The target is a NIPSNAP domain-containing protein from an unclassified Phenylobacterium.

Target sequence: MIIFSTRARVAGTLPDAVAWAAEVAQIVTKTTGVTIEVAVRVGGHNDIIWVSRLDDMAAVEKMMGQVQGDANYHAALRSAQEKHLFDSVSVEQAFWRTL

Starting binder: SEELIEKARILNIKVKKRLREEGYIPGFNPKDYKLYKAVKKYVEEGIISEDELVEKMKKVVEKEAAAQ

The two are predicted to dock like this:
């Protein structure tokens, strides 16, 4: 199993970033059927993490391809950039193989 | 193959981090999948140097911006 994580530091207001994080997670789940867990870091900087669990790397590629055709997904990504919700250089993605 | 997909995914993450640091792409990029496909194609052609991939992807990003 592959755990796919995305973490980003909030640059704007936390309530706006949280609302956006929930919105994008819901769009991805509706489009792909993949459950997206969203969390806010406790202590330290305001970071948000999105976590999904997939069978393998091919499943990750499929999920990414599925959202490509979703206009709401693309509009959400443009909105985050336009509103400066996150520090762009802070975005970190990682894959974890379960033991 | 799963090994090829895994290598392309790992290199894609590393390359995009450098592109974000240099201001070529935003953190949450609507063109993310399109850029991944370009990285995967270069990896399939045997280009596995992170530095070389970064330079090639800078040109891809610049060409896409000019076509807008």
């Amino acid at each position: 199993m592959i755990i796919f994580s995305t973490r980003a530091r909030v640059a704007g207001t936390l309530p706006d970033a949280v609302a956006w994080a929930a919105e994008v997670a819901q769009i991805v789940t509706k489009t792909t059927g993949v459950t997206i867990e969203v969390a806010v870091r406790v202590g330290g900087h305001n970071d948000i993490i999105w976590v999904s669990r997939l069978d393998d790397m091919a499943a990750v590629e499929k999920m990414m391809g599925q959202v490509q055709g979703d206009a709401n997904y693309h509009a959400a990504l443009r909105s985050a950039q336009e509103k400066h919700l996150f520090d762009s250089v802070s975005v970190e993605q990682a894959f974890w193989r379960t033991l | 193959s799963e090994e090829l997909i895994e290598k392309a995914r790992i290199l894609n993450i590393k390359v995009k981090k450098r592109l974000r640091e240099e201001g070529y792409i935003p953190g949450f990029n609507p063109k993310d999948y399109k850029l991944y496909k370009a990285v995967k194609k270069y990896v399939e052609e045997g280009i596995i140097s992170e530095d070389e991939l970064v330079e090639k992807m800078k040109k891809v990003v610049e060409k896409e911006a000019a076509a807008q």

All structures and binding outcomes here are computer predictions rather than measurements.

## Candidate 1

Binder E6 touches target M57 and forms a salt bridge with target R97, P26 rests on target Q81, and D32 grazes target M64. What does E6D+P26N+D32I do?

Prediction: Binding is weaker, so the starting binder remains the parent. No reliable pose emerges. The shorter aspartate may struggle to reach R97, but its effect is not isolated.

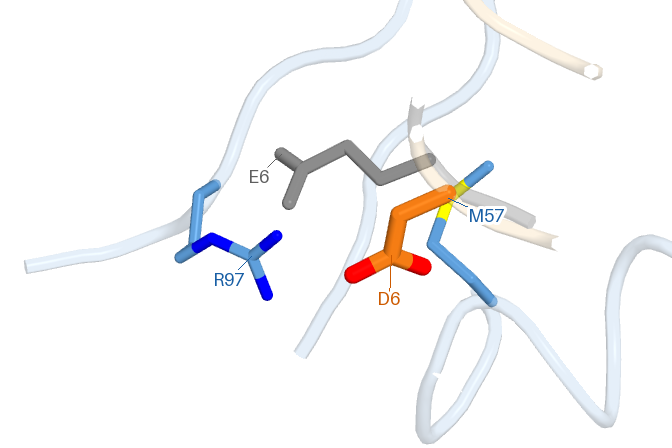
E6D beside target M57 and R97, with the old side chain gray, the new one orange and target residues blue. Here and below, any dashes link polar atoms that lie close in one sampled model; the text goes by what most predictions agree on, which may be fewer bonds.

## Candidate 2

Loop residue F28 nestles among target T6, A8, W20, W50, F86 and V91. How does F28R fare?

Prediction: Binding is far weaker, and the binder's placement is uncertain. This largely nonpolar pocket probably cannot accommodate a buried charge.

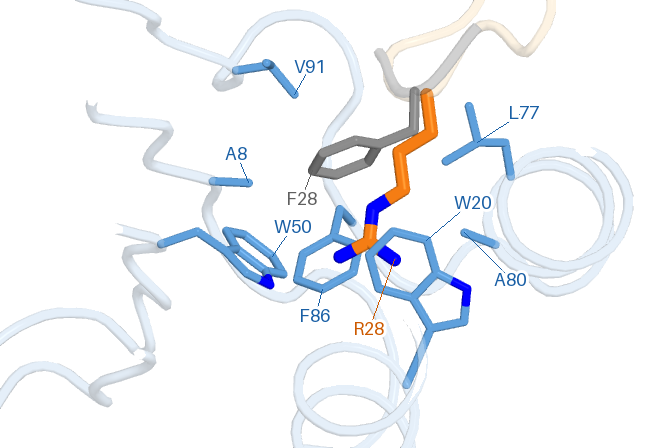
F28R overlaid on the parent's pose, near target W20, W50 and F86.

## Candidate 3

Loop residue K31 has no lasting target contact. Does K31E matter?

Prediction: Binding is far stronger, making this the parent. E31 also lacks a steady partner, but binder R9 gains a salt bridge to target E61, K16 hydrogen-bonds to target Q93, and Y33 trades target G65 for H74. The charge reversal may act indirectly.

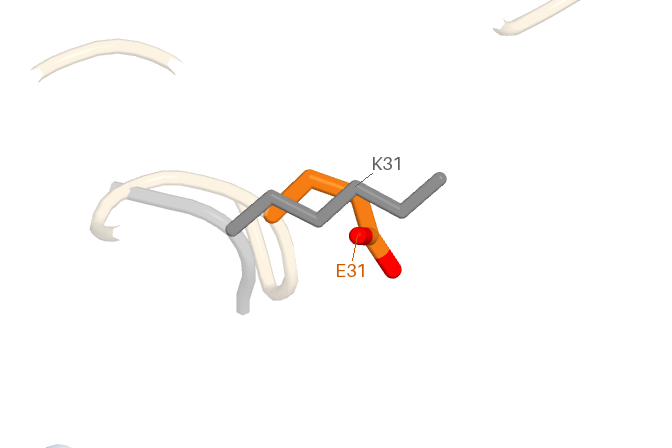
K31E, with no target residue close enough to draw.

## Candidate 4

P26 touches target Q81, F28 fills the pocket, and Y36 in helix 2 hydrogen-bonds to target E61. What follows from P26Q+F28R+Y36N?

Prediction: Much weaker binding results, without a dependable pose. F28R, already damaging alone, could be explanation enough.

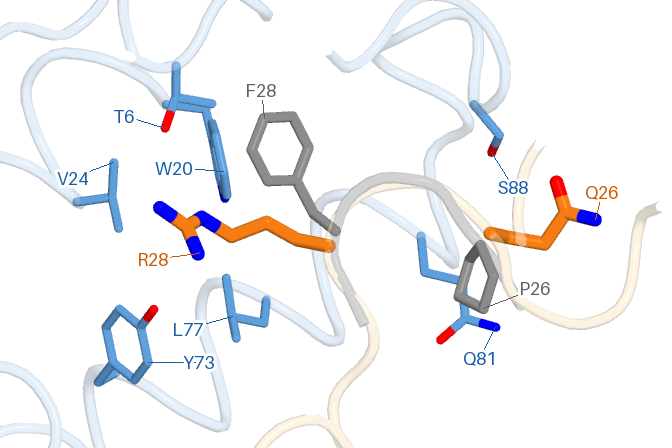
F28R+P26Q overlaid on the parent's pose, near target W20, L77 and Q81.

## Candidate 5

A66 in helix 3 makes no persistent target contact. What does A66E change?

Prediction: Binding is about the same, and the parent stays. E66 also remains off the interface, and binder K16 loses its hydrogen bond at little apparent cost.

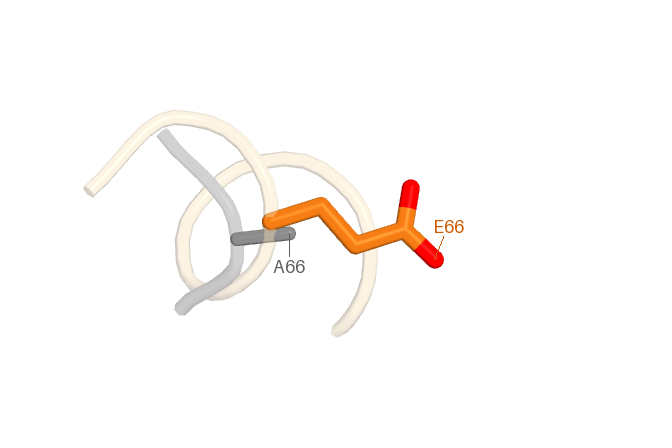
A66E, with no target residue within drawing range.

## Candidate 6

E6 and K40 pair with target R97 and E61, respectively. R20 hydrogen-bonds to the backbone of target V91, and E21 brushes target V89. How does E6I+R20V+E21D+K40S compare?

Prediction: The candidate binds more weakly. I6 keeps contact with target M57, V20 meets target S88 and V89, D21 changes little, and S40 disengages. Losing both salt bridges and the backbone bond probably contributes, as may the loss of binder K17's bridge to target E92.

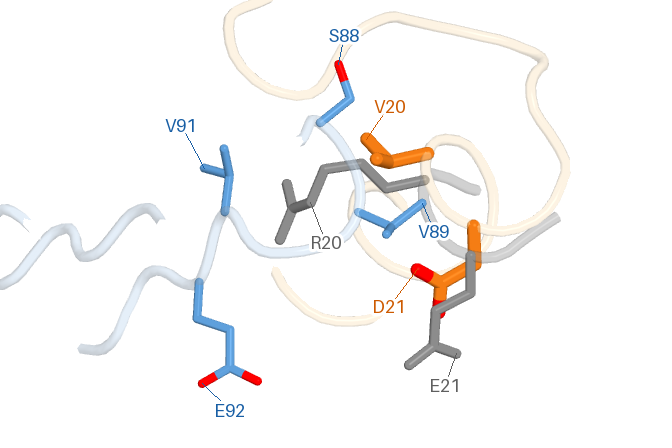
R20V+E21D near target S88, V89, V91 and E92.

## Candidate 7

R20 in helix 1 lies against target V91 and bonds to its backbone. What about R20M alone?

Prediction: Binding is much weaker. M20 only skims target S88, and the binder's R9 salt bridge and P30 hydrogen bond disappear. Methionine's side chain cannot donate arginine's hydrogen bond, a likely cause.

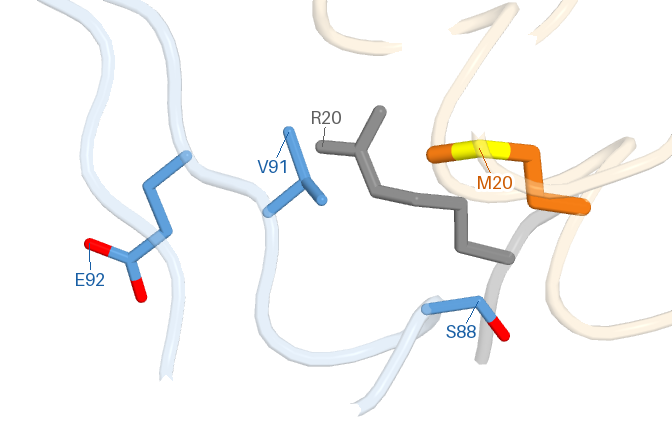
R20M near target S88, V91 and E92.

## Candidate 8

I13 in helix 1 covers target strand residues Q93, A94 and F95. What is the effect of I13V?

Prediction: Binding is essentially unchanged, so the parent is kept. V13 still reaches Q93 and F95, suggesting that the A94 contact is dispensable.

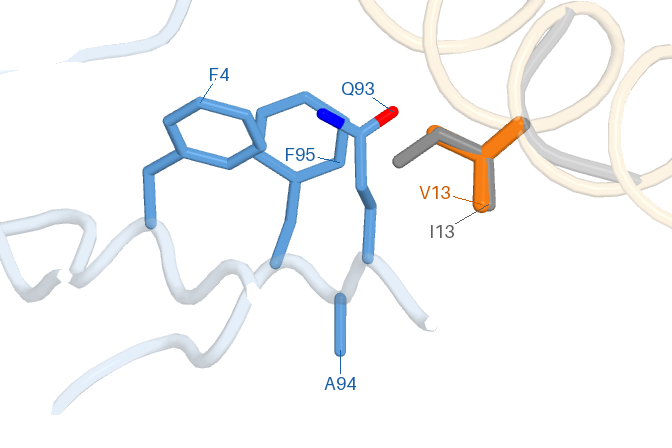
I13V beside target Q93, A94 and F95.

## Candidate 9

I5 touches target M57 and E61, I13 covers the target strand, and F28 occupies the pocket. How does I5A+I13R+F28Y perform?

Prediction: Far weaker binding comes with no trustworthy pose. Lost packing at 5, a charge at 13 or a buried hydroxyl at 28 could each contribute.

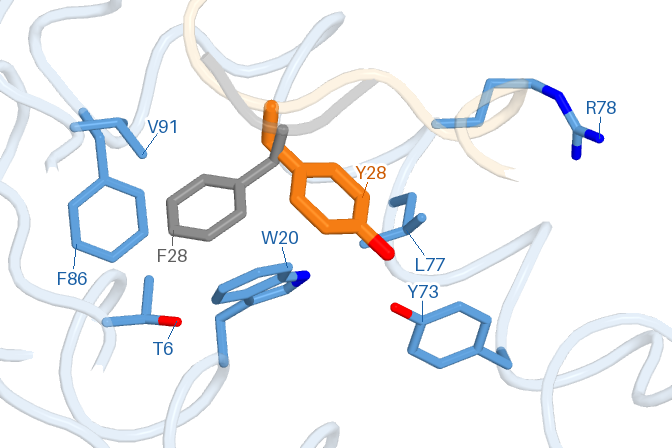
F28Y overlaid on the parent's pose, near target W20, L77 and F86.

## Candidate 10

E2 sits near like-charged target D56. R9 contacts target M57, E61, M64 and F95, K16 bonds to target Q93, and Y33 touches target Q68 and H74. What does E2I+R9G+K16S+Y33A bring?

Prediction: Binding is stronger, and this becomes the parent. I2 lies against target D56, M57 and A58, while G9 makes only glancing contact, S16 disengages and A33 retains Q68. Replacing repulsion with packing at position 2 may outweigh the losses, though no substitution is tested alone.

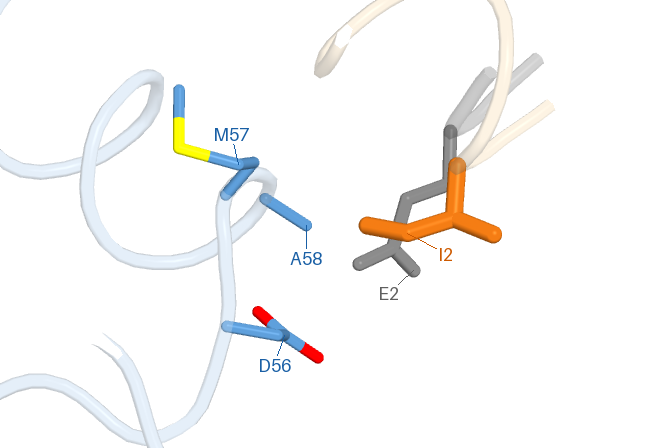
E2I beside target D56, M57 and A58.

## Candidate 11

K17 pairs with target E92, and E31 now pairs with target R78. F28 fills the pocket, and P30 touches target H74 and L77. What happens with K17Y+F28L+P30L+E31N?

Prediction: Binding weakens sharply, leaving the pose unresolved. Removing two charged partners while reshaping the pocket-binding loop is a plausible cause.

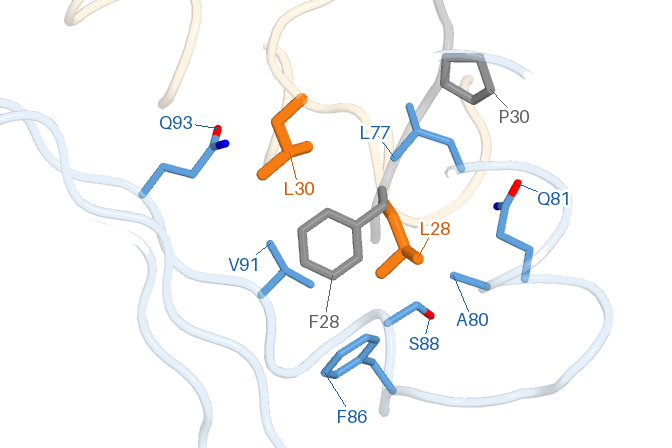
F28L+P30L near target L77, F86 and V91.

## Candidate 12

I5 contacts target M57, A58 and E61, G27's backbone hydrogen-bonds to target S88, and A33 touches target Q68. Where does I5T+G27F+A33Y lead?

Prediction: It gives far weaker binding and no credible pose. The loop may need glycine's flexibility, or threonine may pack less well than isoleucine.

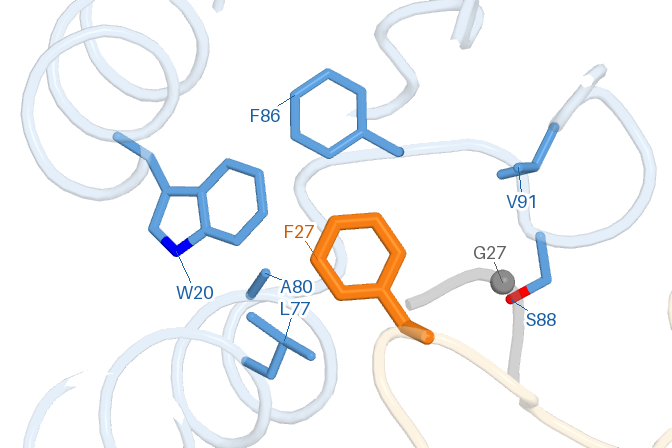
G27F overlaid on the parent's pose, near target F86, S88 and V91.

## Candidate 13

Y36 hydrogen-bonds to target E61 and leans on target M64. How does Y36V fare?

Prediction: Binding is far weaker. V36 touches target Q68 instead, probably lacking the reach and hydroxyl that tyrosine's contacts require.

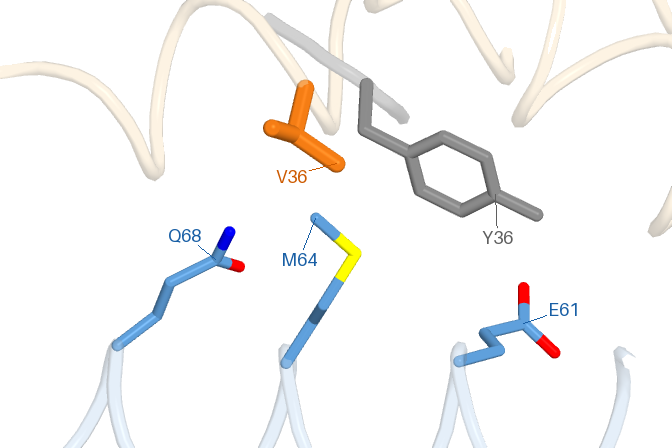
Y36V near target E61, M64 and Q68.

## Candidate 14

G9 scarcely reaches target M57 and F95, A33 touches target Q68, and loop residue I48 has no steady target partner. What does G9L+A33Y+I48N do?

Prediction: Stronger binding makes this the parent. L9 fits against target M57, V60 and F95, Y33 spans target M64, G65 and Q68, and D32 gains a hydrogen bond to target Y73. N48 stays off the interface. The added packing probably helps, although the credit cannot be divided.

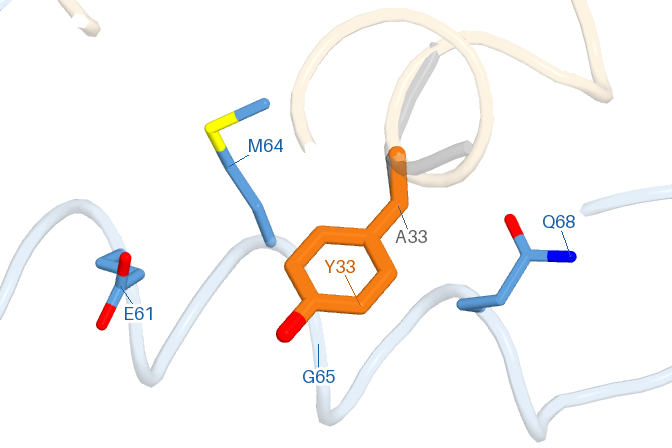
A33Y near target M64, G65 and Q68.

## Candidate 15

L9 in helix 1 sits against target M57, V60 and F95. What follows from L9Y?

Prediction: Binding becomes much weaker. Y9 keeps those contacts and adds target E61, but binder I2, D32 and Y36 lose interactions. The rigid ring may wedge the surfaces apart.

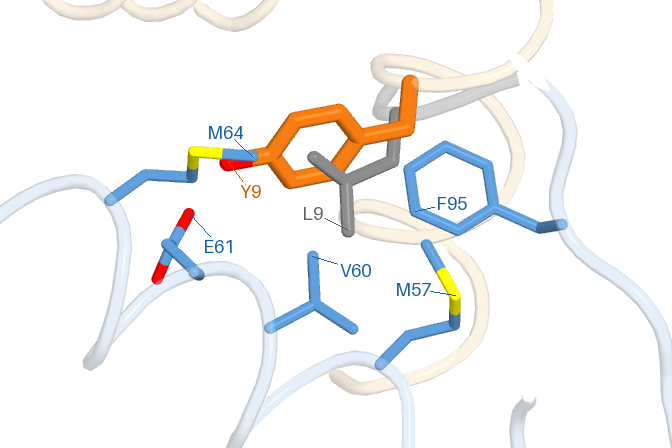
L9Y among target M57, V60, E61 and F95.

## Candidate 16

I5 touches target M57, A58 and E61, R20 bonds to target V91, P26 meets target Q81, and Y33 covers target M64, G65 and Q68. How does I5M+R20N+P26N+Y33Q compare?

Prediction: It binds far more weakly. M5 and N26 keep their partners, but N20 bonds to target S88's backbone instead, Q33 retains only Q68, and binder I2 loses its packing. These shifts may together loosen the interface.

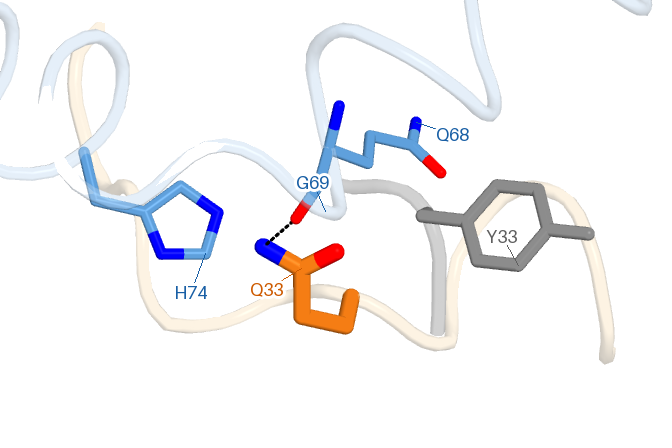
Y33Q near target Q68, G69 and H74, with the parent overlaid on the new pose.

## What the target wants

Candidate 14 is the best design overall, carrying E2I+R9L+K16S+K31E+I48N, with predicted binding far stronger than at the start.

Final binder: SIELIEKALILNIKVSKRLREEGYIPGFNPEDYKLYKAVKKYVEEGINSEDELVEKMKKVVEKEAAAQ

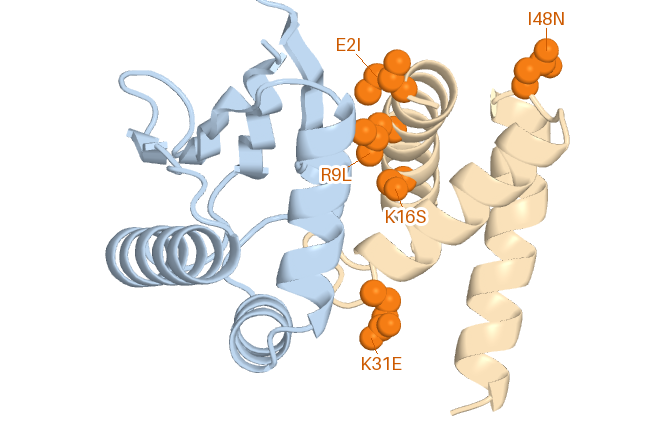
The final complex, with the target pale blue, the binder pale orange and side chains that differ from the start as orange spheres.

The predictions favor aliphatic side chains at binder positions 2, 5 and 9 around target M57, and isoleucine or valine at 13 against target F95. In the loop, they favor F28 in the nonpolar pocket, with G27 and P30 retained nearby, and glutamate over lysine at 31. Binder R20 and Y36 appear to be key hydrogen-bonding residues, facing target V91 and E61. Y33 adds packing, while E6, K17 and K40 supply salt bridges, though none of these four is tested alone.

The clearest substitutions to avoid, by these predictions, are arginine at 28, methionine at 20, valine at 36 and tyrosine at 9.